The target is a NERD domain-containing protein from Exiguobacterium.

Target sequence: MLQVMTASVPEPPRRRFFGNKQVNTTTYETDALCNEIRHVCRFDWMLFERIRLSDTITIPFALIGPKGLFLLLQNDAAIEWMTEESCHVMDPVHGKRLFTPHPIDQSKRIVQAVRKALKEQGVTIPIHAMTLFPKAPQMRTERIKFPTGHTFKDVRAFIVSKKSSPVQEQERKQVAFYLAQHQE

Starting minibinder: QRHLQAELADLFFRLLDPFERGRPDPEFYENESDEAAARVAAAAGLPPREQRAAGRRFRKALLRTLRRRYQ

Folding the sequences together gives this model.
Amino acid sequence: MLQVMTASVPEPPRRRFFGNKQVNTTTYETDALCNEIRHVCRFDWMLFERIRLSDTITIPFALIGPKGLFLLLQNDAAIEWMTEESCHVMDPVHGKRLFTPHPIDQSKRIVQAVRKALKEQGVTIPIHAMTLFPKAPQMRTERIKFPTGHTFKDVRAFIVSKKSSPVQEQERKQVAFYLAQHQE
Amino acid sequence: QRHLQAELADLFFRLLDPFERGRPDPEFYENESDEAAARVAAAAGLPPREQRAAGRRFRKALLRTLRRRYQ
């Protein structure tokens, strides 16, 4: 059973949509993510949200399970084109404009920070990271090796694509505790 | 430091295990989990201020997790 490890109890999504002006809470997104992945994350999986690494870096979602640690990153820019070298948006005033910093470079730095923090605790496990671009459904990519997607269905496919690993239960618990300490 | 985090993780999941937790008084988790984590930190050789800090962080993480599971 997928376990959700959060600091707050989610409110029912229907109330938030009908009687509350706030609609983009992490609670709603958490329920949507869980609905997409619970059947591929049956046992020994834990989900964490809002993992704070620094004043400027918060990971929206992290999953720990038999396949290792999944970091689900997000960039809200309406990206038009992305290659390993450059990333562009369409600016109404200036047309095609370079988007900086490159989202994949940022994602790689976050992964390295997590890997370093876990290594300092003596933990070495597979880390699988994907960056979601929910506001760029028409985004075109060329030769991007870092995993990208647009929806939680892409997250499900990403999880399915990974092989189980000899990650010991104790290592998973250490990672889960690390995430719990940093979860807002 | 490595051993400390491993021991705190073991304590954390022992307190979360459904059969080990039972239905204990919420006051236990609010008041005694600090001390349990601080004792683990003391055994690891941390100074008293760091023991108390470790206890507070542990309790905060534990209570956040319990609220998700039991409300």

Nothing here was measured in a lab: the structures and the effects on binding are all computed predictions.

## Variant 1: Arg23Glu and Pro26Glu

Glutamates replace the binder's Arg23, in a loop, and Pro26, in helix 2, neither of which steadily touches the target. Predicted binding is essentially unchanged, so the starting design remains the reference, the best design so far. The binder sits differently, but neither glutamate finds a lasting partner.

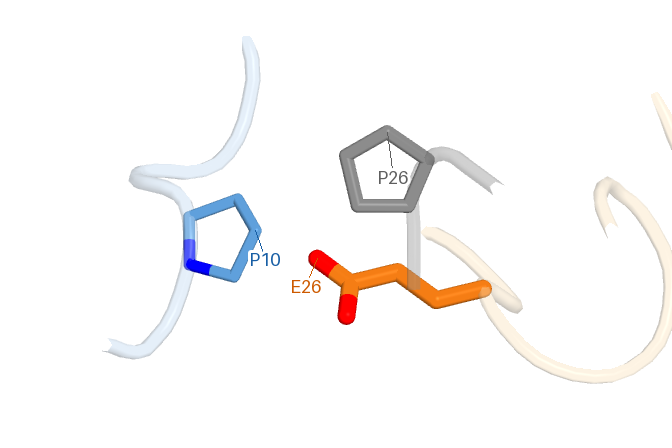
Pro26Glu near target Pro10, with the old binder overlaid on the new pose (old side chain gray, new one orange, target residues blue). Throughout, dashed lines are the polar contacts of just the one model drawn; the text follows the consensus of the predictions, so the two can differ.

## Variant 2: Gln5Arg, Arg64His and Arg67Gln

Gln5 in binder helix 1 rests against target Gln121. In helix 3, Arg64 contacts target Ala7 and Glu184 and hydrogen-bonds to the Gln183 backbone, while Arg67 grazes target Ser8 and Val9.

Mutating all three is predicted to weaken binding greatly, leaving no reliable pose. Histidine may be too short to replace Arg64, though the other mutations could contribute.

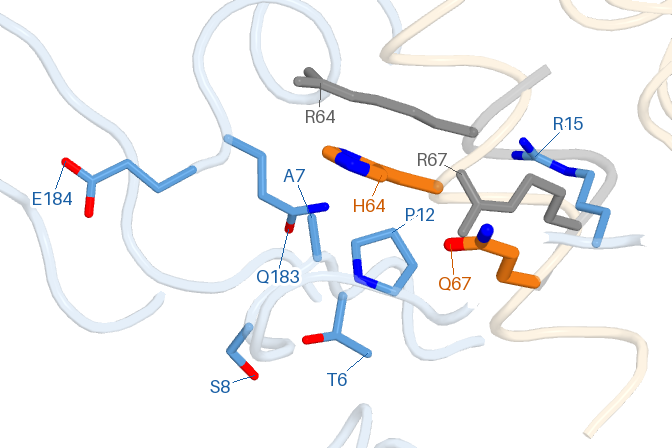
Arg64His and Arg67Gln beside target Ala7, Ser8, Gln183 and Glu184.

## Variant 3: Leu8Phe and Phe12Met

Both of these helix 1 residues lie against target Phe177, and Phe12 also meets target Ala180. The variant comes out far behind in the prediction and cannot be placed with confidence. Enlarging one side chain while removing its neighbor's ring may spoil the fit around Phe177, even though both stay hydrophobic.

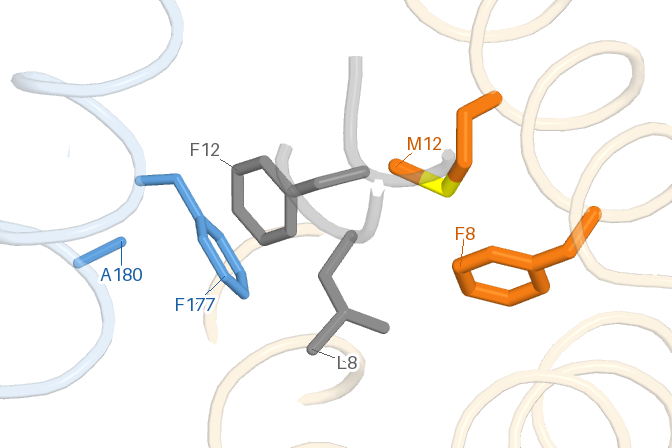
Leu8Phe and Phe12Met, overlaid on the earlier pose, with target Phe177 and Ala180.

## Variant 4: Arg2Leu and Leu16Asp

In helix 1, Arg2 leans on target Gln121 and Gly122, and Leu16 brushes target Met5. The calculation strongly disfavors these replacements and finds no dependable pose. Aspartate is a plausible culprit, since it forms helices poorly and puts a charge near a nonpolar methionine, but it is not tested alone.

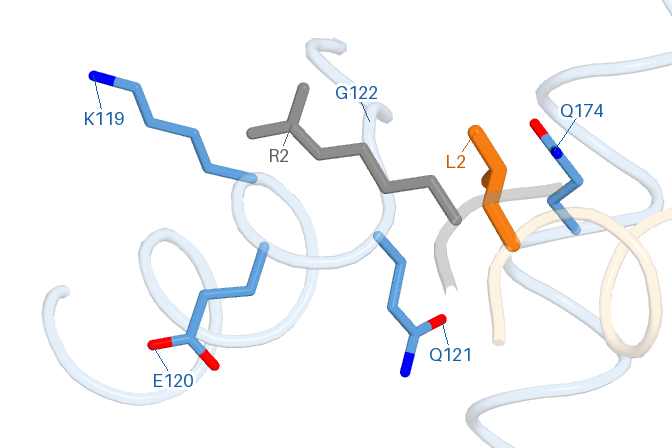
Arg2Leu with target Glu120, Gln121 and Gly122.

## Variant 5: Ala61Trp and Arg67Trp

Two tryptophans enter helix 3, where Ala61 sits against target Ala180 and Gln181 and Arg67 skims target Ser8 and Val9. Predicted binding is much weaker, with no clear bound arrangement. One possible reason is that a space suited to alanine's methyl group cannot hold an indole ring.

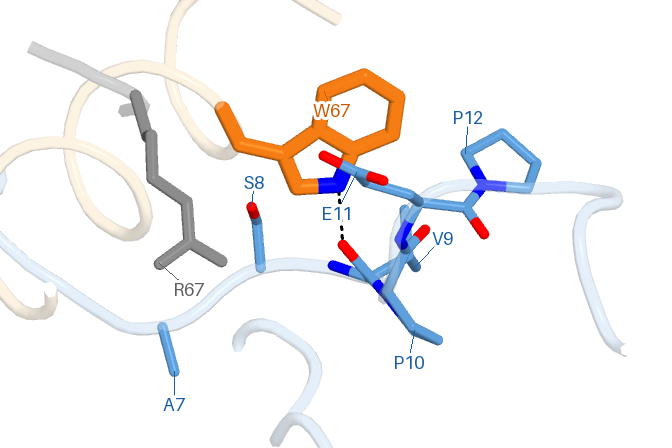
Arg67Trp along the target stretch from Ala7 to Pro12.

## Variant 6: Arg2Ala, Ala6Thr and Phe13Met

Three contacts on helix 1 change: Arg2 with target Gln121 and Gly122, Ala6 with target Gln174, and Phe13 with target Met46, Lys173 and Ala176. The variant is far inferior by the score, and its placement is uncertain. Flexible methionine may fill the ring's space poorly, and branched threonine suits a helix less than alanine does. The effects cannot be separated here.

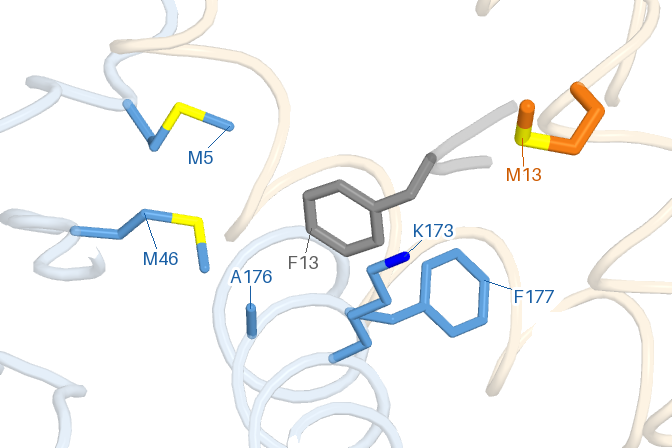
Phe13Met, overlaid on the earlier pose, among target Met46, Lys173 and Ala176.

## Variant 7: Gln5Ile, Arg64Leu and Arg67Leu

The binder positions from variant 2 now turn hydrophobic, altering the side chains that meet target Gln121, Ala7 to Val9, Gln183 and Glu184. This is predicted to weaken binding sharply, and no trustworthy pose emerges. Leucine's side chain cannot supply Arg64's hydrogen bond, so both variants may suffer from losing long, polar groups.

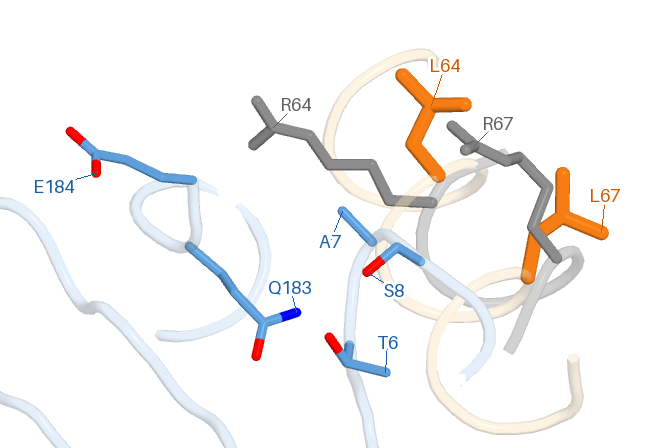
Arg64Leu and Arg67Leu, overlaid on the earlier pose, near target Ala7, Ser8, Gln183 and Glu184.

## Variant 8: Pro18Arg and Pro26Glu

Two binder prolines without steady target contacts are replaced, Pro18 in helix 1 and Pro26 in helix 2. The variant comes out ahead in the prediction and becomes the reference.

The pose shifts, and Glu26 forms a salt bridge with target Arg15. Binder Arg18 has no lasting partner, while binder Arg68 now lies near the like charge of target Arg50. The salt bridge probably helps, but Pro26Glu brought no gain in variant 1, so it may depend on Pro18Arg changing the backbone.

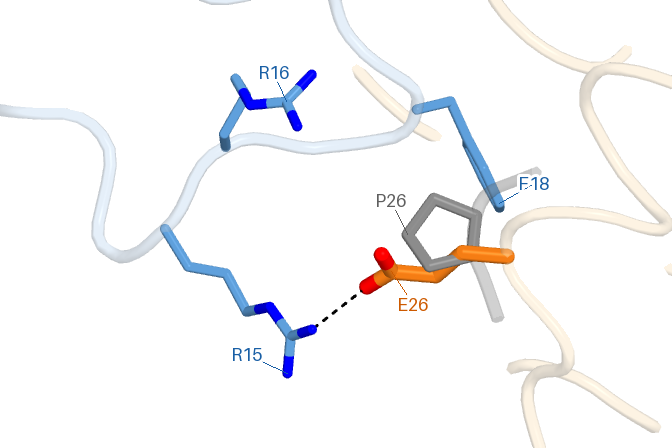
Pro26Glu with target Arg15, Arg16 and Phe18, the old binder overlaid on the new pose.

## Variant 9: Ala6Ser and Leu8Phe

In the new reference, helix 1's Ala6 lightly touches target Gln170 and Gln174, and Leu8 contacts target Phe177. With both mutated, predicted binding is weaker.

Yet binder Ser6 and Asp10 gain hydrogen bonds to target Gln170, and Phe8 still meets target Phe177. The contacts do not explain the loss, a reminder that extra hydrogen bonds need not help when water can make them too.

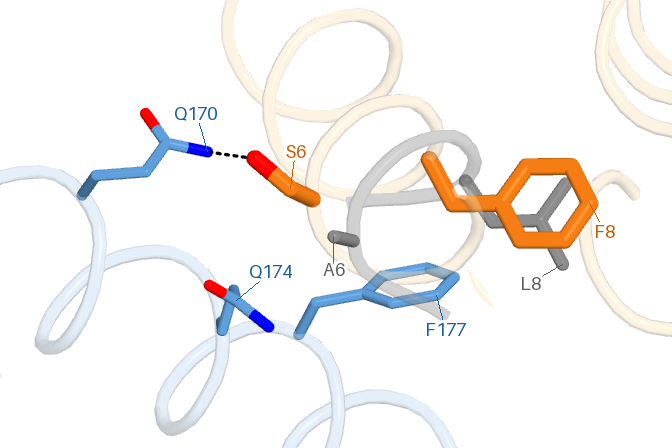
Ala6Ser and Leu8Phe facing target Gln170, Gln174 and Phe177.

## Variant 10: Ala9Glu and Glu26Pro

Helix 1's Ala9, tucked against target Gln174 and Phe177, becomes glutamate, while Glu26, the partner of target Arg15, reverts to proline. The calculation heavily disfavors the pair and yields no convincing pose. Since the starting design docks with Pro26, suspicion falls mainly on crowding a charged group against the target's aromatic ring.

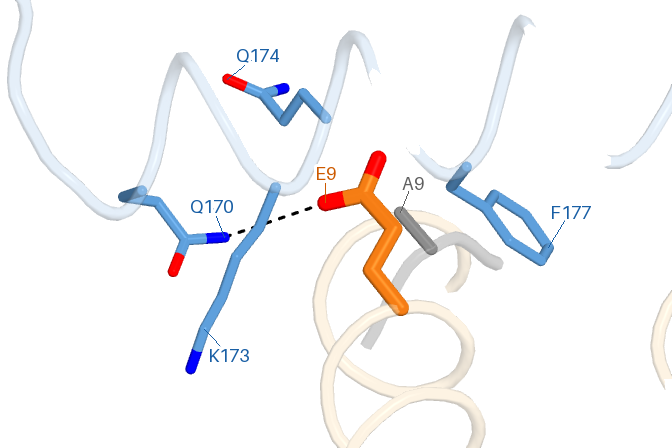
Ala9Glu with target Lys173, Gln174 and Phe177.

## Variant 11: Phe19Glu, Glu30Gln and Leu63Tyr

These residues, one from each binder helix, all contact target Phe18, and Phe19 also reaches target Phe17. The variant comes out behind in the prediction.

The binder shifts, and none of the new side chains keeps a steady contact. Binder Arg68 also loses its hydrogen bond to target Glu184, and Arg69 leaves target Met5. The target's phenylalanines probably prefer the less polar surface of Phe19 and Leu63.

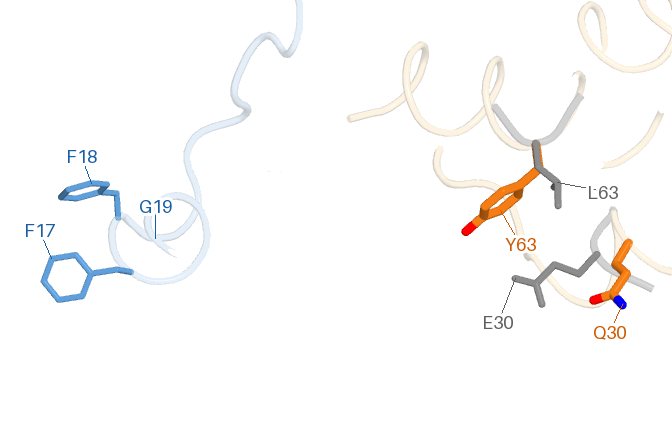
Glu30Gln and Leu63Tyr with target Phe17, Phe18 and Gly19.

## Variant 12: Ala9Leu and Phe12Leu

Leucines replace two helix 1 residues: Ala9, against target Gln174 and Phe177, and Phe12, against target Phe177 and Ala180. Predicted binding is far weaker, and the pose is unresolved. As in variant 3, shape seems to matter beyond hydrophobicity: leucine may be too large for position 9, or a poor substitute for a flat ring at 12.

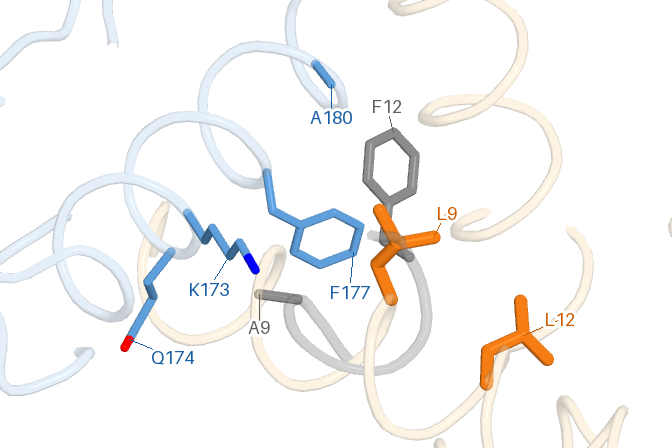
Ala9Leu and Phe12Leu, overlaid on the earlier pose, with target Gln174, Phe177 and Ala180.

## Variant 13: Arg68Gln and Gln71Ala

Arg68 in helix 3 touches target Thr6, forms a salt bridge with Glu49, hydrogen-bonds to the Glu184 backbone and lies near Arg50. The binder's terminal Gln71 only grazes target Ser8, Val9, Gln22 and Val23. Mutating both leaves the prediction about level, and the reference stands.

Gln68 keeps only the Thr6 contact, and Ala71 brushes target Arg14. Relief from repulsion by Arg50 may offset the lost attractions.

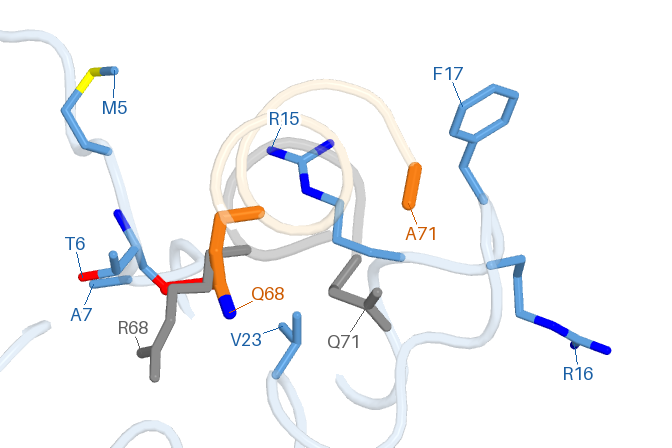
Arg68Gln and Gln71Ala with target Thr6, Ala7 and Val23.

## Variant 14: Arg2Ala and Arg68His

Two binder arginines go: Arg2, on target Gln121 and Gly122, and Arg68, with the contacts just described. Predicted binding hardly moves, so neither mutation is kept.

Ala2 still touches target Gln121, and His68 retains target Thr6 and the hydrogen bond to Glu184. Neither arginine looks essential, which points to Ala6Thr or Phe13Met as the likelier trouble in variant 6.

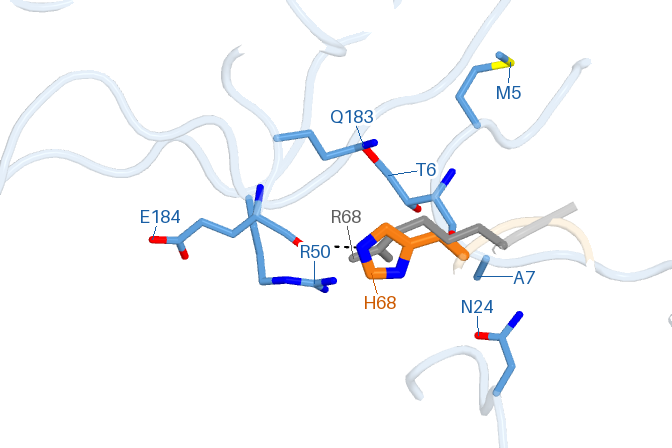
Arg68His with target Thr6, Arg50 and Glu184.

## Variant 15: Asp25Ser, Arg59Lys and Arg68Asn

The binder's loop residue Asp25 and helix 3's Arg59 have no steady target partners, while Arg68 sits among target Thr6, Glu49, Arg50 and Glu184. The calculation favors this variant, and all three mutations enter the reference.

Asn68 rests on target Thr6 and Ala7, while Ser25 and Lys59 make no lasting contact. Removing the charge near Arg50 could help, but variants 13 and 14 did that without a gain, so the other two mutations may contribute indirectly.

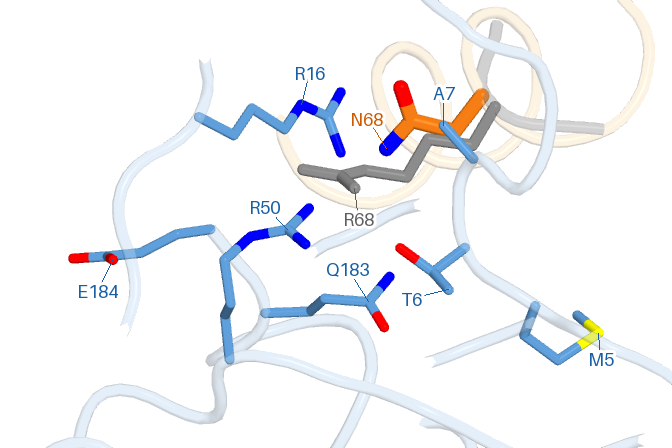
Arg68Asn with target Thr6, Ala7 and Arg50.

## Variant 16: Arg23Glu and Asn68Arg

The binder's loop residue Arg23, without a steady contact, becomes glutamate, and Asn68, on target Thr6 and Ala7, returns to arginine. Predicted binding is stronger, making this the reference.

Arg68 contacts target Thr6, Gln183 and Glu184 and hydrogen-bonds to the backbones of Ser8 and Glu184, though it is again near Arg50. Glu23 only brushes target Arg15, but binder Pro24 gains a backbone hydrogen bond to that arginine, and binder Glu30 and Arg67 settle against target Phe17. A more negative loop may suit Arg15, yet Arg23Glu gave no gain in variant 1, so any benefit likely depends on the surrounding sequence.

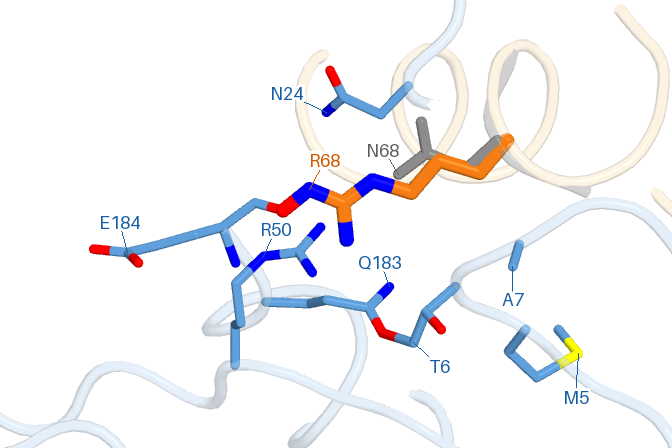
Asn68Arg with target Thr6, Arg50, Gln183 and Glu184, the old binder overlaid on the new pose.

## What the target wants

Variant 16 is the best design overall, far ahead of the start in the prediction and with a confidently modelled interface. It carries Pro18Arg, Arg23Glu, Asp25Ser, Pro26Glu and Arg59Lys.

Final sequence: QRHLQAELADLFFRLLDRFERGEPSEEFYENESDEAAARVAAAAGLPPREQRAAGRRFKKALLRTLRRRYQ

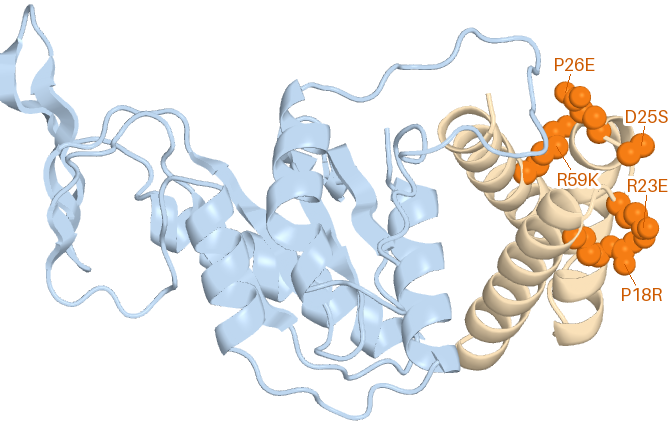
The final complex, with the target pale blue, the binder pale orange and side chains that differ from the start as orange spheres.

The predictions favor keeping helix 1's pattern of small and large side chains: alanines at 6 and 9 against target Gln174, Leu8 and Phe12 around target Phe177, and Phe13 against target Met46, Lys173 and Ala176. On helix 3, they favor a small residue at 61 and arginine at 64, which reaches the target's Gln183 backbone. These preferences are inferred from combined mutations. Binder positions 2 and 68 are more forgiving.

The lasting changes lie outside the original contacts, mostly around the binder's first loop. The calculations favor glutamates at 23 and 26, in the right sequence context, facing the target's basic and aromatic stretch from Arg15 to Gly19. In the final model, Glu26 has traded its salt bridge for contact with target Phe17 and a hydrogen bond to the Gly19 backbone. Binder Phe19, Leu63 and Leu66 give that same phenylalanine a nonpolar surface.

The predictions argue against adding bulk or charge at the binder's interface alanines, replacing its contacting phenylalanines, shortening Arg64, or making its hydrophobic contacts polar.